The target is a C-type lectin domain-containing protein from Episquamata, possibly a single domain of it.

Target sequence: MPFSSLSSSSEAPLHQVNGWMPWTTPAQLPGAPATPVGCCPDGWAGYERRCYHFAEAEKNWTSSKSDCSSLNASLTVVDSQEEMNFLRRYKTPADYWIGLRRDLETDPWRWIDGTIFNNWFPVGGLGECAYVNQRGIASSSCAIEQAWICSKPASR

Starting binder sequence: PDPEAFRRALEYLRREVGRGALPISPSELRHLARFYERYKSSASSEEKRLFRRLLKELERRAQ

In silico complex, binder last:
Amino acid sequence: MPFSSLSSSSEAPLHQVNGWMPWTTPAQLPGAPATPVGCCPDGWAGYERRCYHFAEAEKNWTSSKSDCSSLNASLTVVDSQEEMNFLRRYKTPADYWIGLRRDLETDPWRWIDGTIFNNWFPVGGLGECAYVNQRGIASSSCAIEQAWICSKPASR
Amino acid sequence: PDPEAFRRALEYLRREVGRGALPISPSELRHLARFYERYKSSASSEEKRLFRRLLKELERRAQ
Repeated sequence: MPFSSLSSSSEAPLHQVNGWMPWTTPAQLPGAPATPVGCCPDGWAGYERRCYHFAEAEKNWTSSKSDCSSLNASLTVVDSQEEMNFLRRYKTPADYWIGLRRDLETDPWRWIDGTIFNNWFPVGGLGECAYVNQRGIASSSCAIEQAWICSKPASR
Repeated sequence: PDPEAFRRALEYLRREVGRGALPISPSELRHLARFYERYKSSASSEEKRLFRRLLKELERRAQ
């Protein structure tokens, strides 16, 4: 049983490895969660102190955002290549909305938290809403209905 | 809503995907997206998935 003890005595509870609960994400297992088991709701995947929900219904971007909010989460942000690799390995072959949007094809991309995307990965396509596919990040009309990824901070 | 309008849009998309060489313009893609939003309630799930697949292929070619 993974336990983020979270006593005041250690930075280890935030990073989670505990002396009697040797939980580790094997480096050789692609996409394995680094977050200890039990920090995320059942059915969610853990990675680097966040929990991810891969929703398989098909909804437009705005409805997907609302569904994530109802789970106390948001459409996922992607902050690193390692996180990108995790998402691409855990998802099914379907395309999934993420929390990246622009008003017009010529406008800067903005994350769902309002920050301007710094273009550290390319976004393909000419649409206003971004999604992850098997090749990386692309875009399409926000009205298209497809799967989505929610994320939220892990408990503790 | 006009169910024939959605079927005609699918025929248009199939033809555009079949032509291959020249990319559809961004303004044409925006028009198709607005059309989809307006008329999708009259389409079946299979028709919506087909529209999505064809639109994404055209969007991929346009970049």

All structures and outcomes here come from computation, not from measurements of binding.

The first round makes the edit K56H in the binder's third helix, where K56 forms a salt bridge with target D95, rests against Y131 and hydrogen-bonds to Q146. The predicted effect is strongly negative, and no reliable binding pose emerges. Histidine is shorter than lysine and mostly neutral, so it probably cannot pair with the aspartate.

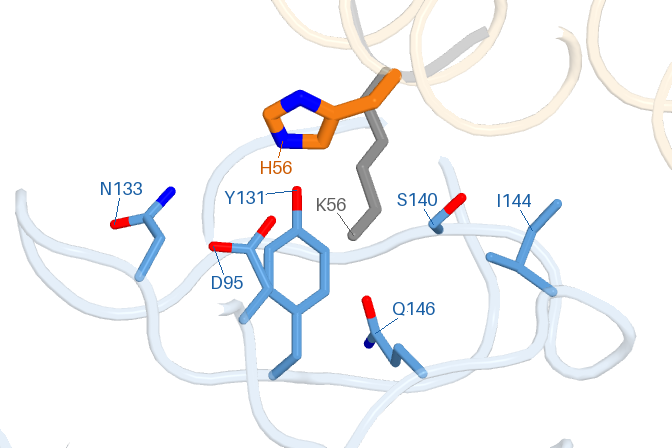
K56H near target D95, Y131 and Q146, with the old side chain gray, the new one orange and target residues blue. Here and below, any dashes link polar atoms that lie close in one sampled model; the text follows the consensus of the predictions, so the two can differ.

Round 2 returns to the starting design with Y36L and R60E. Y36, in the second helix, lies against target A143 and I144, while R60 sits near the like-charged target R135. The variant comes out far behind in the prediction, without a settled pose. An acid should suit R135, so the lost aromatic ring is a suspect, though the edits are not separated.

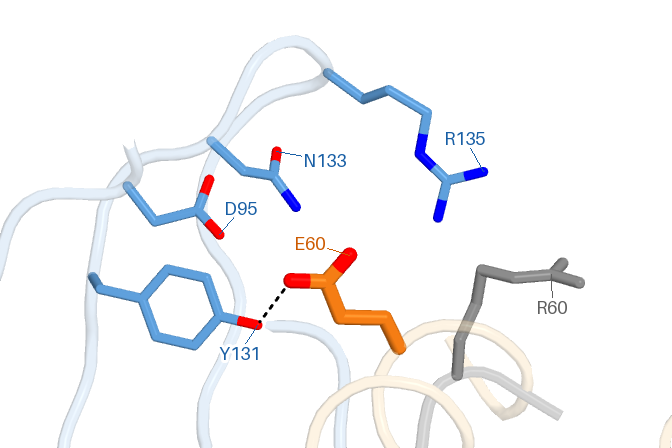
R60E beside target R135 and N133.

Round 3 combines F51V, K56P and E59Q in the third helix. F51 grazes target I144, K56 pairs with target D95, and E59 touches and hydrogen-bonds to target S140. The set is predicted to destabilize the complex severely, leaving its geometry uncertain. Proline removes the charge at 56 and tends to break helices, although the other edits may contribute.

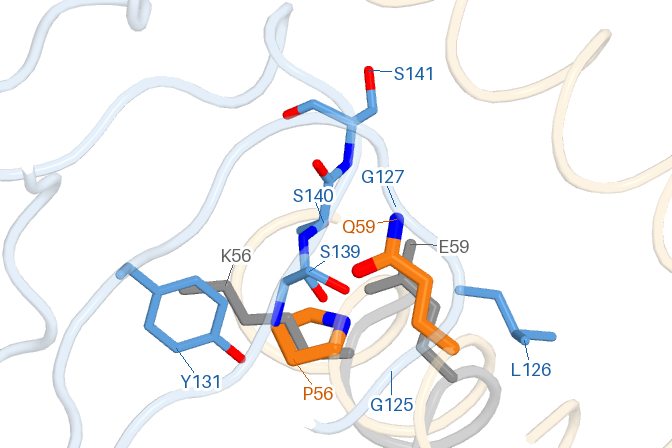
K56P and E59Q with target Y131 and S140.

In round 4, A62V enlarges a residue near the binder's C-terminus that touches target L126. The modelled interaction gets weaker. Valine meets the same leucine, so the contacts do not explain the loss; its poorer fit to a helix is one possibility.

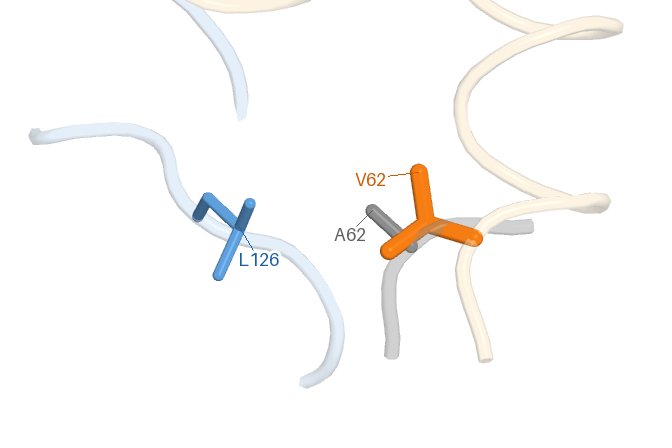
A62V next to target L126.

Round 5 pairs Y36W with F51L, changing the ring that covers target A143 and I144 and the one that brushes I144. The predicted effect is heavily negative, and the binder cannot be placed with confidence. Both replacements are hydrophobic, which suggests that shape matters here as well as oiliness.

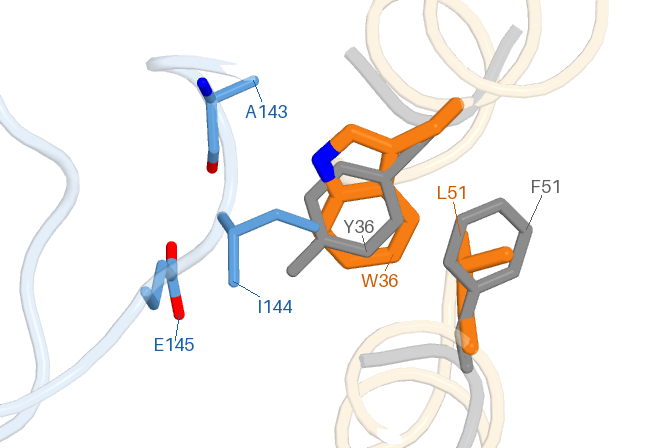
Y36W and F51L by target A143 and I144.

Round 6 tries E59W alone, replacing the glutamate that hydrogen-bonds to target S140. It is predicted to weaken binding greatly, with no dependable pose. An indole cannot accept that bond as a carboxylate does, and it may be too bulky for the site.

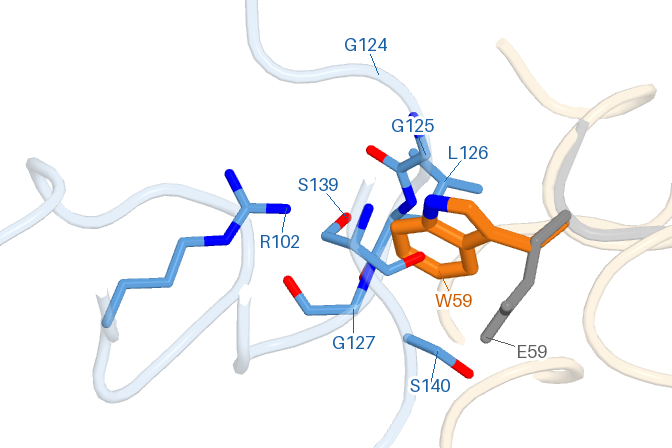
E59W among target L126, S139 and S140.

Round 7 brings P26V and R52A. P26, in the second helix, touches target E105 and L126; R52, in the third, pairs with target E58, leans on I144 and hydrogen-bonds to the backbone of E145. This design comes out ahead in the prediction and becomes the running best. The pose shifts: V26 keeps L126, A52 keeps only I144, and binder L55 draws away from I144. Arginine's polar contacts are evidently dispensable in this combination. A smaller residue may let the helix settle differently, or valine may suit the leucine better.

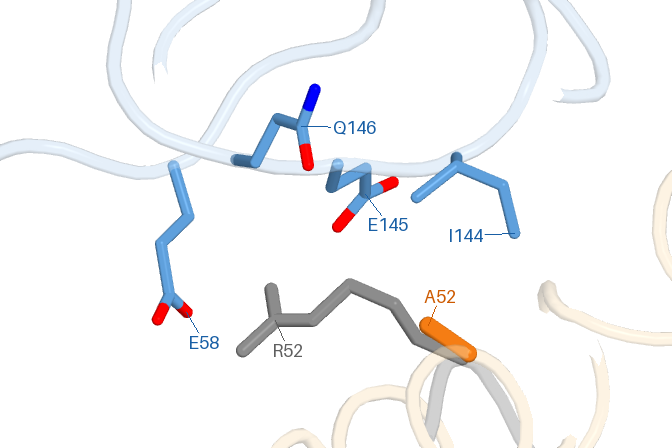
R52A near target E58, I144 and E145.

Round 8 adds K56E, R60Y and Q63S to that design. K56 pairs with target D95, R60 now rests on target R135, and the terminal Q63 touches target G124 and hydrogen-bonds to the G125 backbone. The modelled interaction gets much weaker, and no trustworthy pose remains. Placing an acid opposite D95 is a likely contributor.

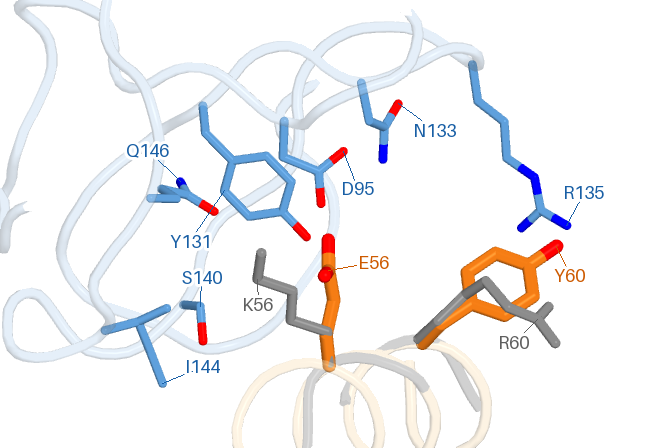
K56E and R60Y with target D95, Y131 and R135.

A52W and Q63G make up round 9, altering the alanine on target I144 and the glutamine at target G124 and G125. The predicted effect is sharply negative. W52 spreads over target E58, I144 and E145, while G63 only skims G125 and L126. The pose moves, costing binder Y36 its contact with I144, K40 its bond to the A143 backbone and R49 its packing on E58. The large ring may wedge its neighbors away, and glycine gives up a hydrogen bond as well.

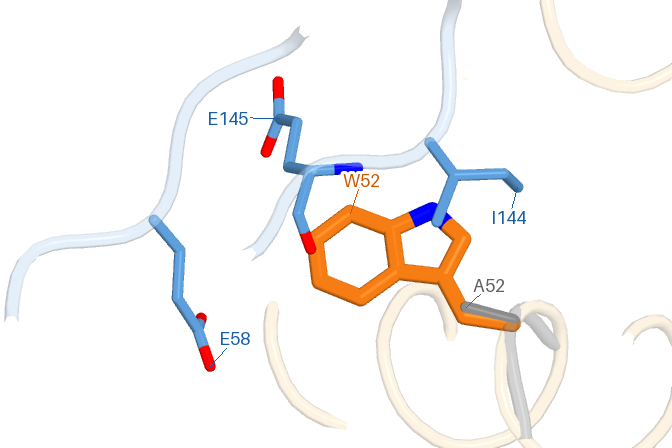
A52W against target E58, I144 and E145.

Round 10 changes R49K, A52G and K56F, whose original residues meet target E58, I144 and D95, respectively. The variant falls far behind in the prediction and has no clear pose. Phenylalanine cannot form the salt bridge to D95, and glycine may loosen the helix, but the blame cannot be divided.

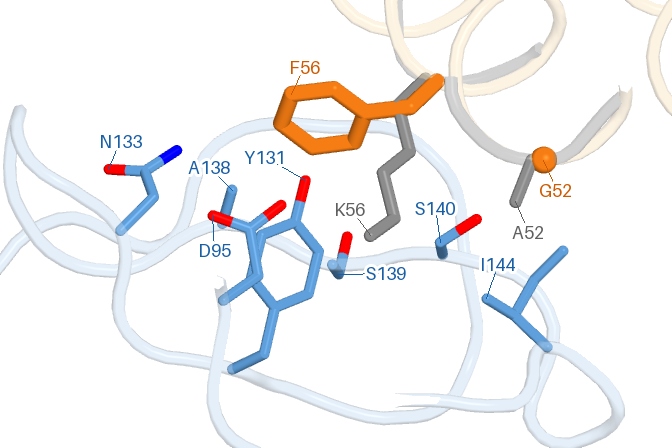
K56F and A52G near target D95, Y131 and I144.

Round 11 introduces L29T, K40T and E59V. L29 now only brushes target L126, K40 pairs with target E145 and bonds to the A143 backbone, and E59 bonds to target S140. The combination is predicted to destabilize the complex greatly, and its placement is unresolved. These short, branched side chains probably lack the reach and charge for the old polar contacts.

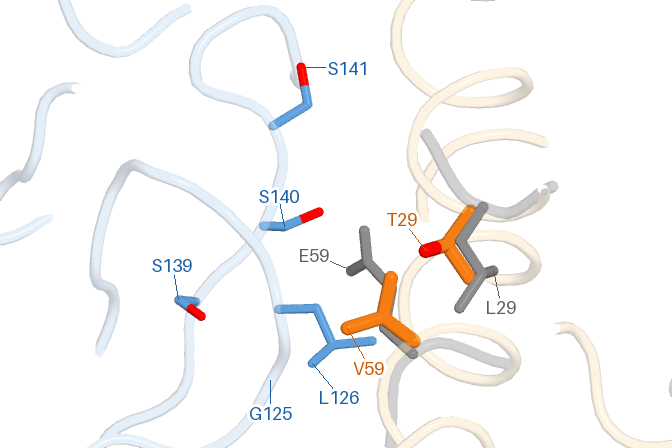
E59V and L29T around target L126 and S140.

Round 12 makes the single edit R60D, at the arginine lying against target R135. It is predicted to strengthen binding, and the running best takes it on. D60 forms a salt bridge with R135, plausibly turning repulsion into attraction. The pose adjusts too: binder L29 regains L126, K40 trades its backbone bond for packing on A143, and E37 approaches the like-charged target E128.

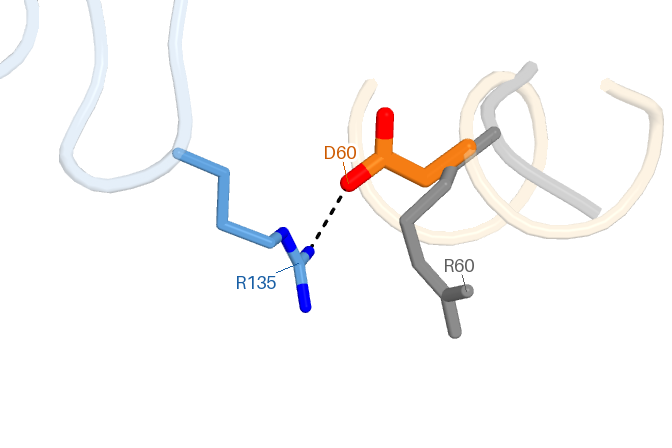
R60D facing target R135.

Round 13 tests A52E, E59S and D60R, at residues that meet target I144, S140 and R135, respectively. The modelled interaction gets far weaker, with no convincing pose. Arginine undoes the charge match at 60, glutamate brings an acid toward target E58 and E145, and serine may fall short of S140.

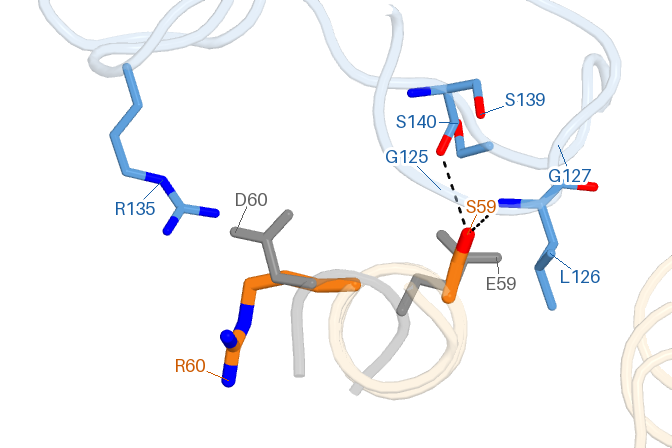
E59S and D60R with target S140 and R135.

Round 14 combines K40S, L55F and K56H. The lysines pair with target E145 and D95, respectively, and L55 lightly touches target S140 and I144. The predicted effect is strongly negative. S40 has no lasting contact, and H56 keeps Y131 and Q146 but loses D95. Binder F55 and F51 now press on I144 and K48 on E145, while L29 leaves L126 and Q63 leaves G124. The added packing apparently cannot repay the lost salt bridges and contacts.

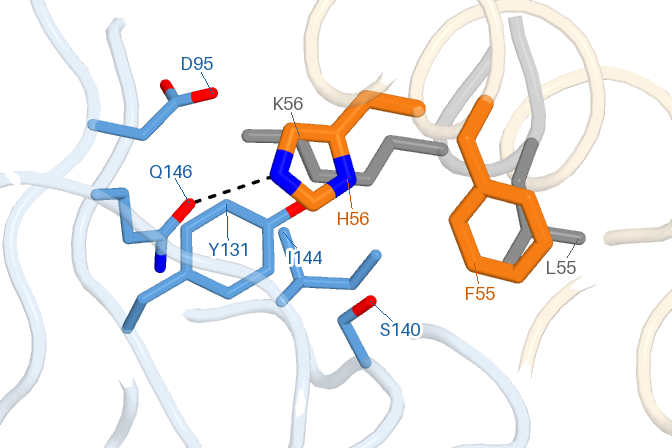
K56H and L55F near target D95, Y131 and I144.

In round 15, R30V and Y36R replace the arginine paired with target E105 and the ring over target A143 and I144. The design comes out far behind in the prediction, its pose undetermined. Losing the salt bridge or setting a charge on a nonpolar patch could each account for this.

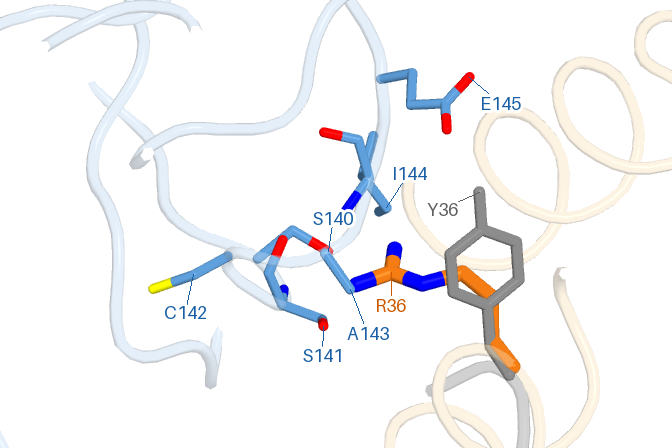
Y36R beside target A143 and I144.

Round 16 makes L22G in a binder loop, where the leucine has no persistent contact with the target. The edit is predicted to weaken binding considerably. Glycine makes no steady contact either, so the interface offers no explanation; the leucine may support the binder's own fold.

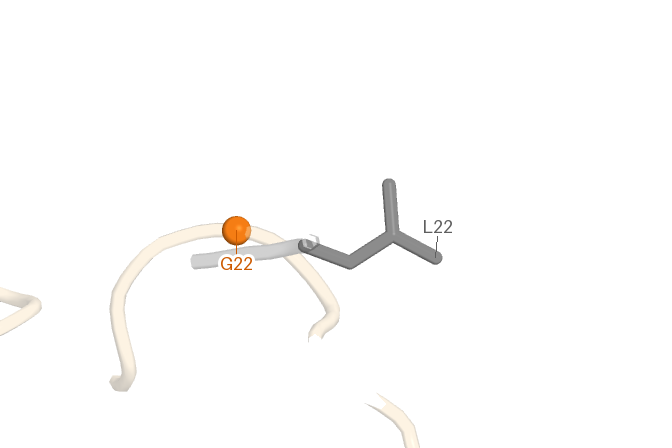
L22G, with no target residue near enough to draw.

Round 17 applies V26A, A33E and R34K along the second helix. V26 rests on target L126, A33 grazes target S141, and R34 pairs with target E128. The modelled interaction gets much weaker. A26 only skims E105 and L126, K34 loses its partner, and E33 touches S141 but sits near E128. Binder E37 withdraws from S141 and E128, and K40 from A143, although A62 gains L126. Exchanging attraction to E128 for repulsion probably contributes.

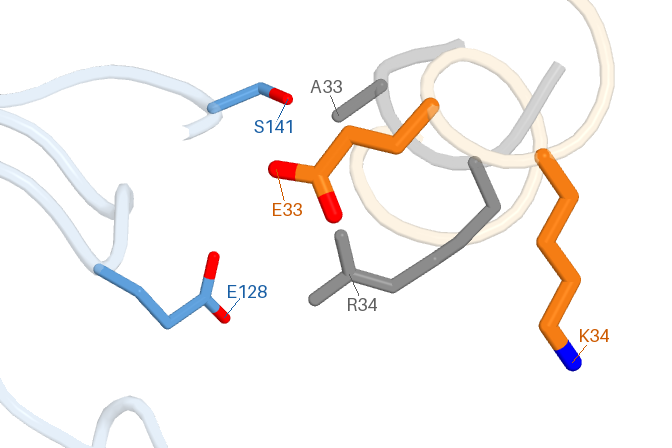
A33E and R34K by target E128 and S141.

Round 18 consists of L29I, H31G and K40R. L29 lies on target L126, H31 has no regular target contact, and K40 touches target A143 and pairs with E145. The set is predicted to stabilize the complex and becomes the running best. I29 and R40 keep the same partners, and G31 stays out of contact. Binder R30 now packs on E105 and L126, though near the like-charged R102, while K56 leaves S140. A subtle reseating of the second helix may be responsible, but no single edit can be credited.

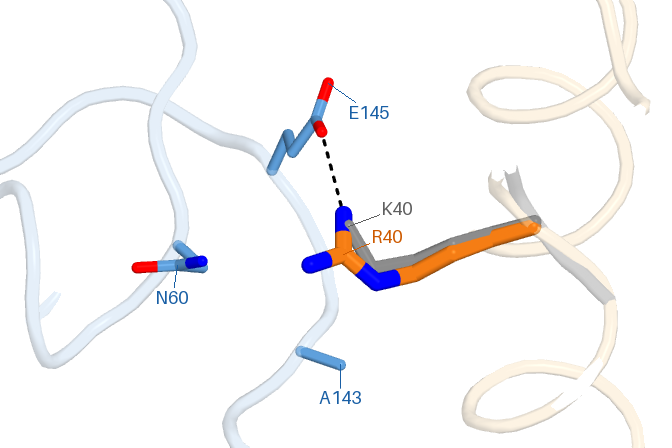
K40R with target A143 and E145.

Round 19 tries I29T, R40K and R49L, at residues that meet target L126, E145 and E58, respectively. The predicted effect is heavily negative, with no reliable pose. Lysine served at 40 before, so suspicion falls more on the polar threonine against L126 and on the lost salt bridge to E58.

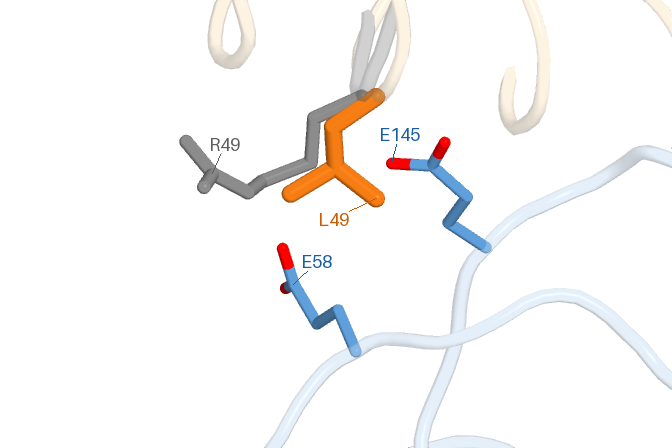
R49L near target E58 and E145.

The best design overall is that of round 18. It carries P26V, L29I, H31G, K40R, R52A and R60D, and comes out far ahead of the start in the prediction, with a confidently modelled interface.

Final binder sequence: PDPEAFRRALEYLRREVGRGALPISVSEIRGLARFYERYRSSASSEEKRLFARLLKELEDRAQ

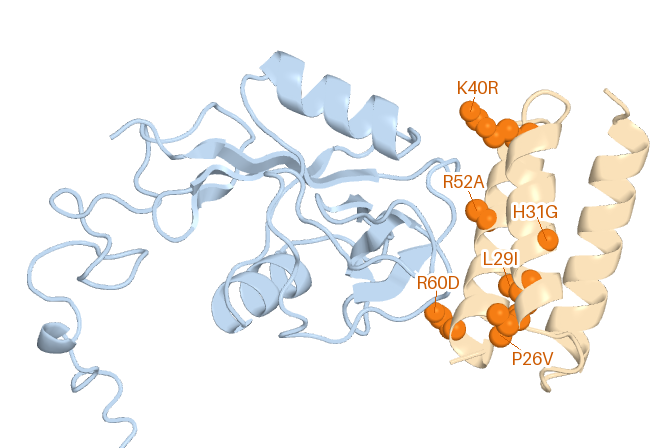
The whole final complex, with the target pale blue, the binder pale orange and side chains that differ from the start as orange spheres.

Against this target, the predictions favor positive side chains facing its acids: binder K56 at D95, R49 at E58, R40 and K48 at E145, and R34 at E128. Every variant that replaces K56 fares much worse. Aspartate is preferred to arginine at binder position 60, near target R135, although that salt bridge is not among the final design's contacts.

The nonpolar patches appear to want moderate, well-fitted residues: binder V26 and I29 on target L126, Y36 over A143 and I144, and a small A52 on I144. Hydrogen bonds complete the interface, from binder E59 to target S140, E37 to S141, and R30 and Q63 to the backbone of L126 and G125, respectively.

The predictions disfavor histidine at binder position 56, tryptophan at 59, valine at 62 and glycine at 22, each tested alone. Combined edits also caution against replacing Y36, adding bulk at 52, or putting an acid at 33, 52 or 56, close to the target's own negative charges.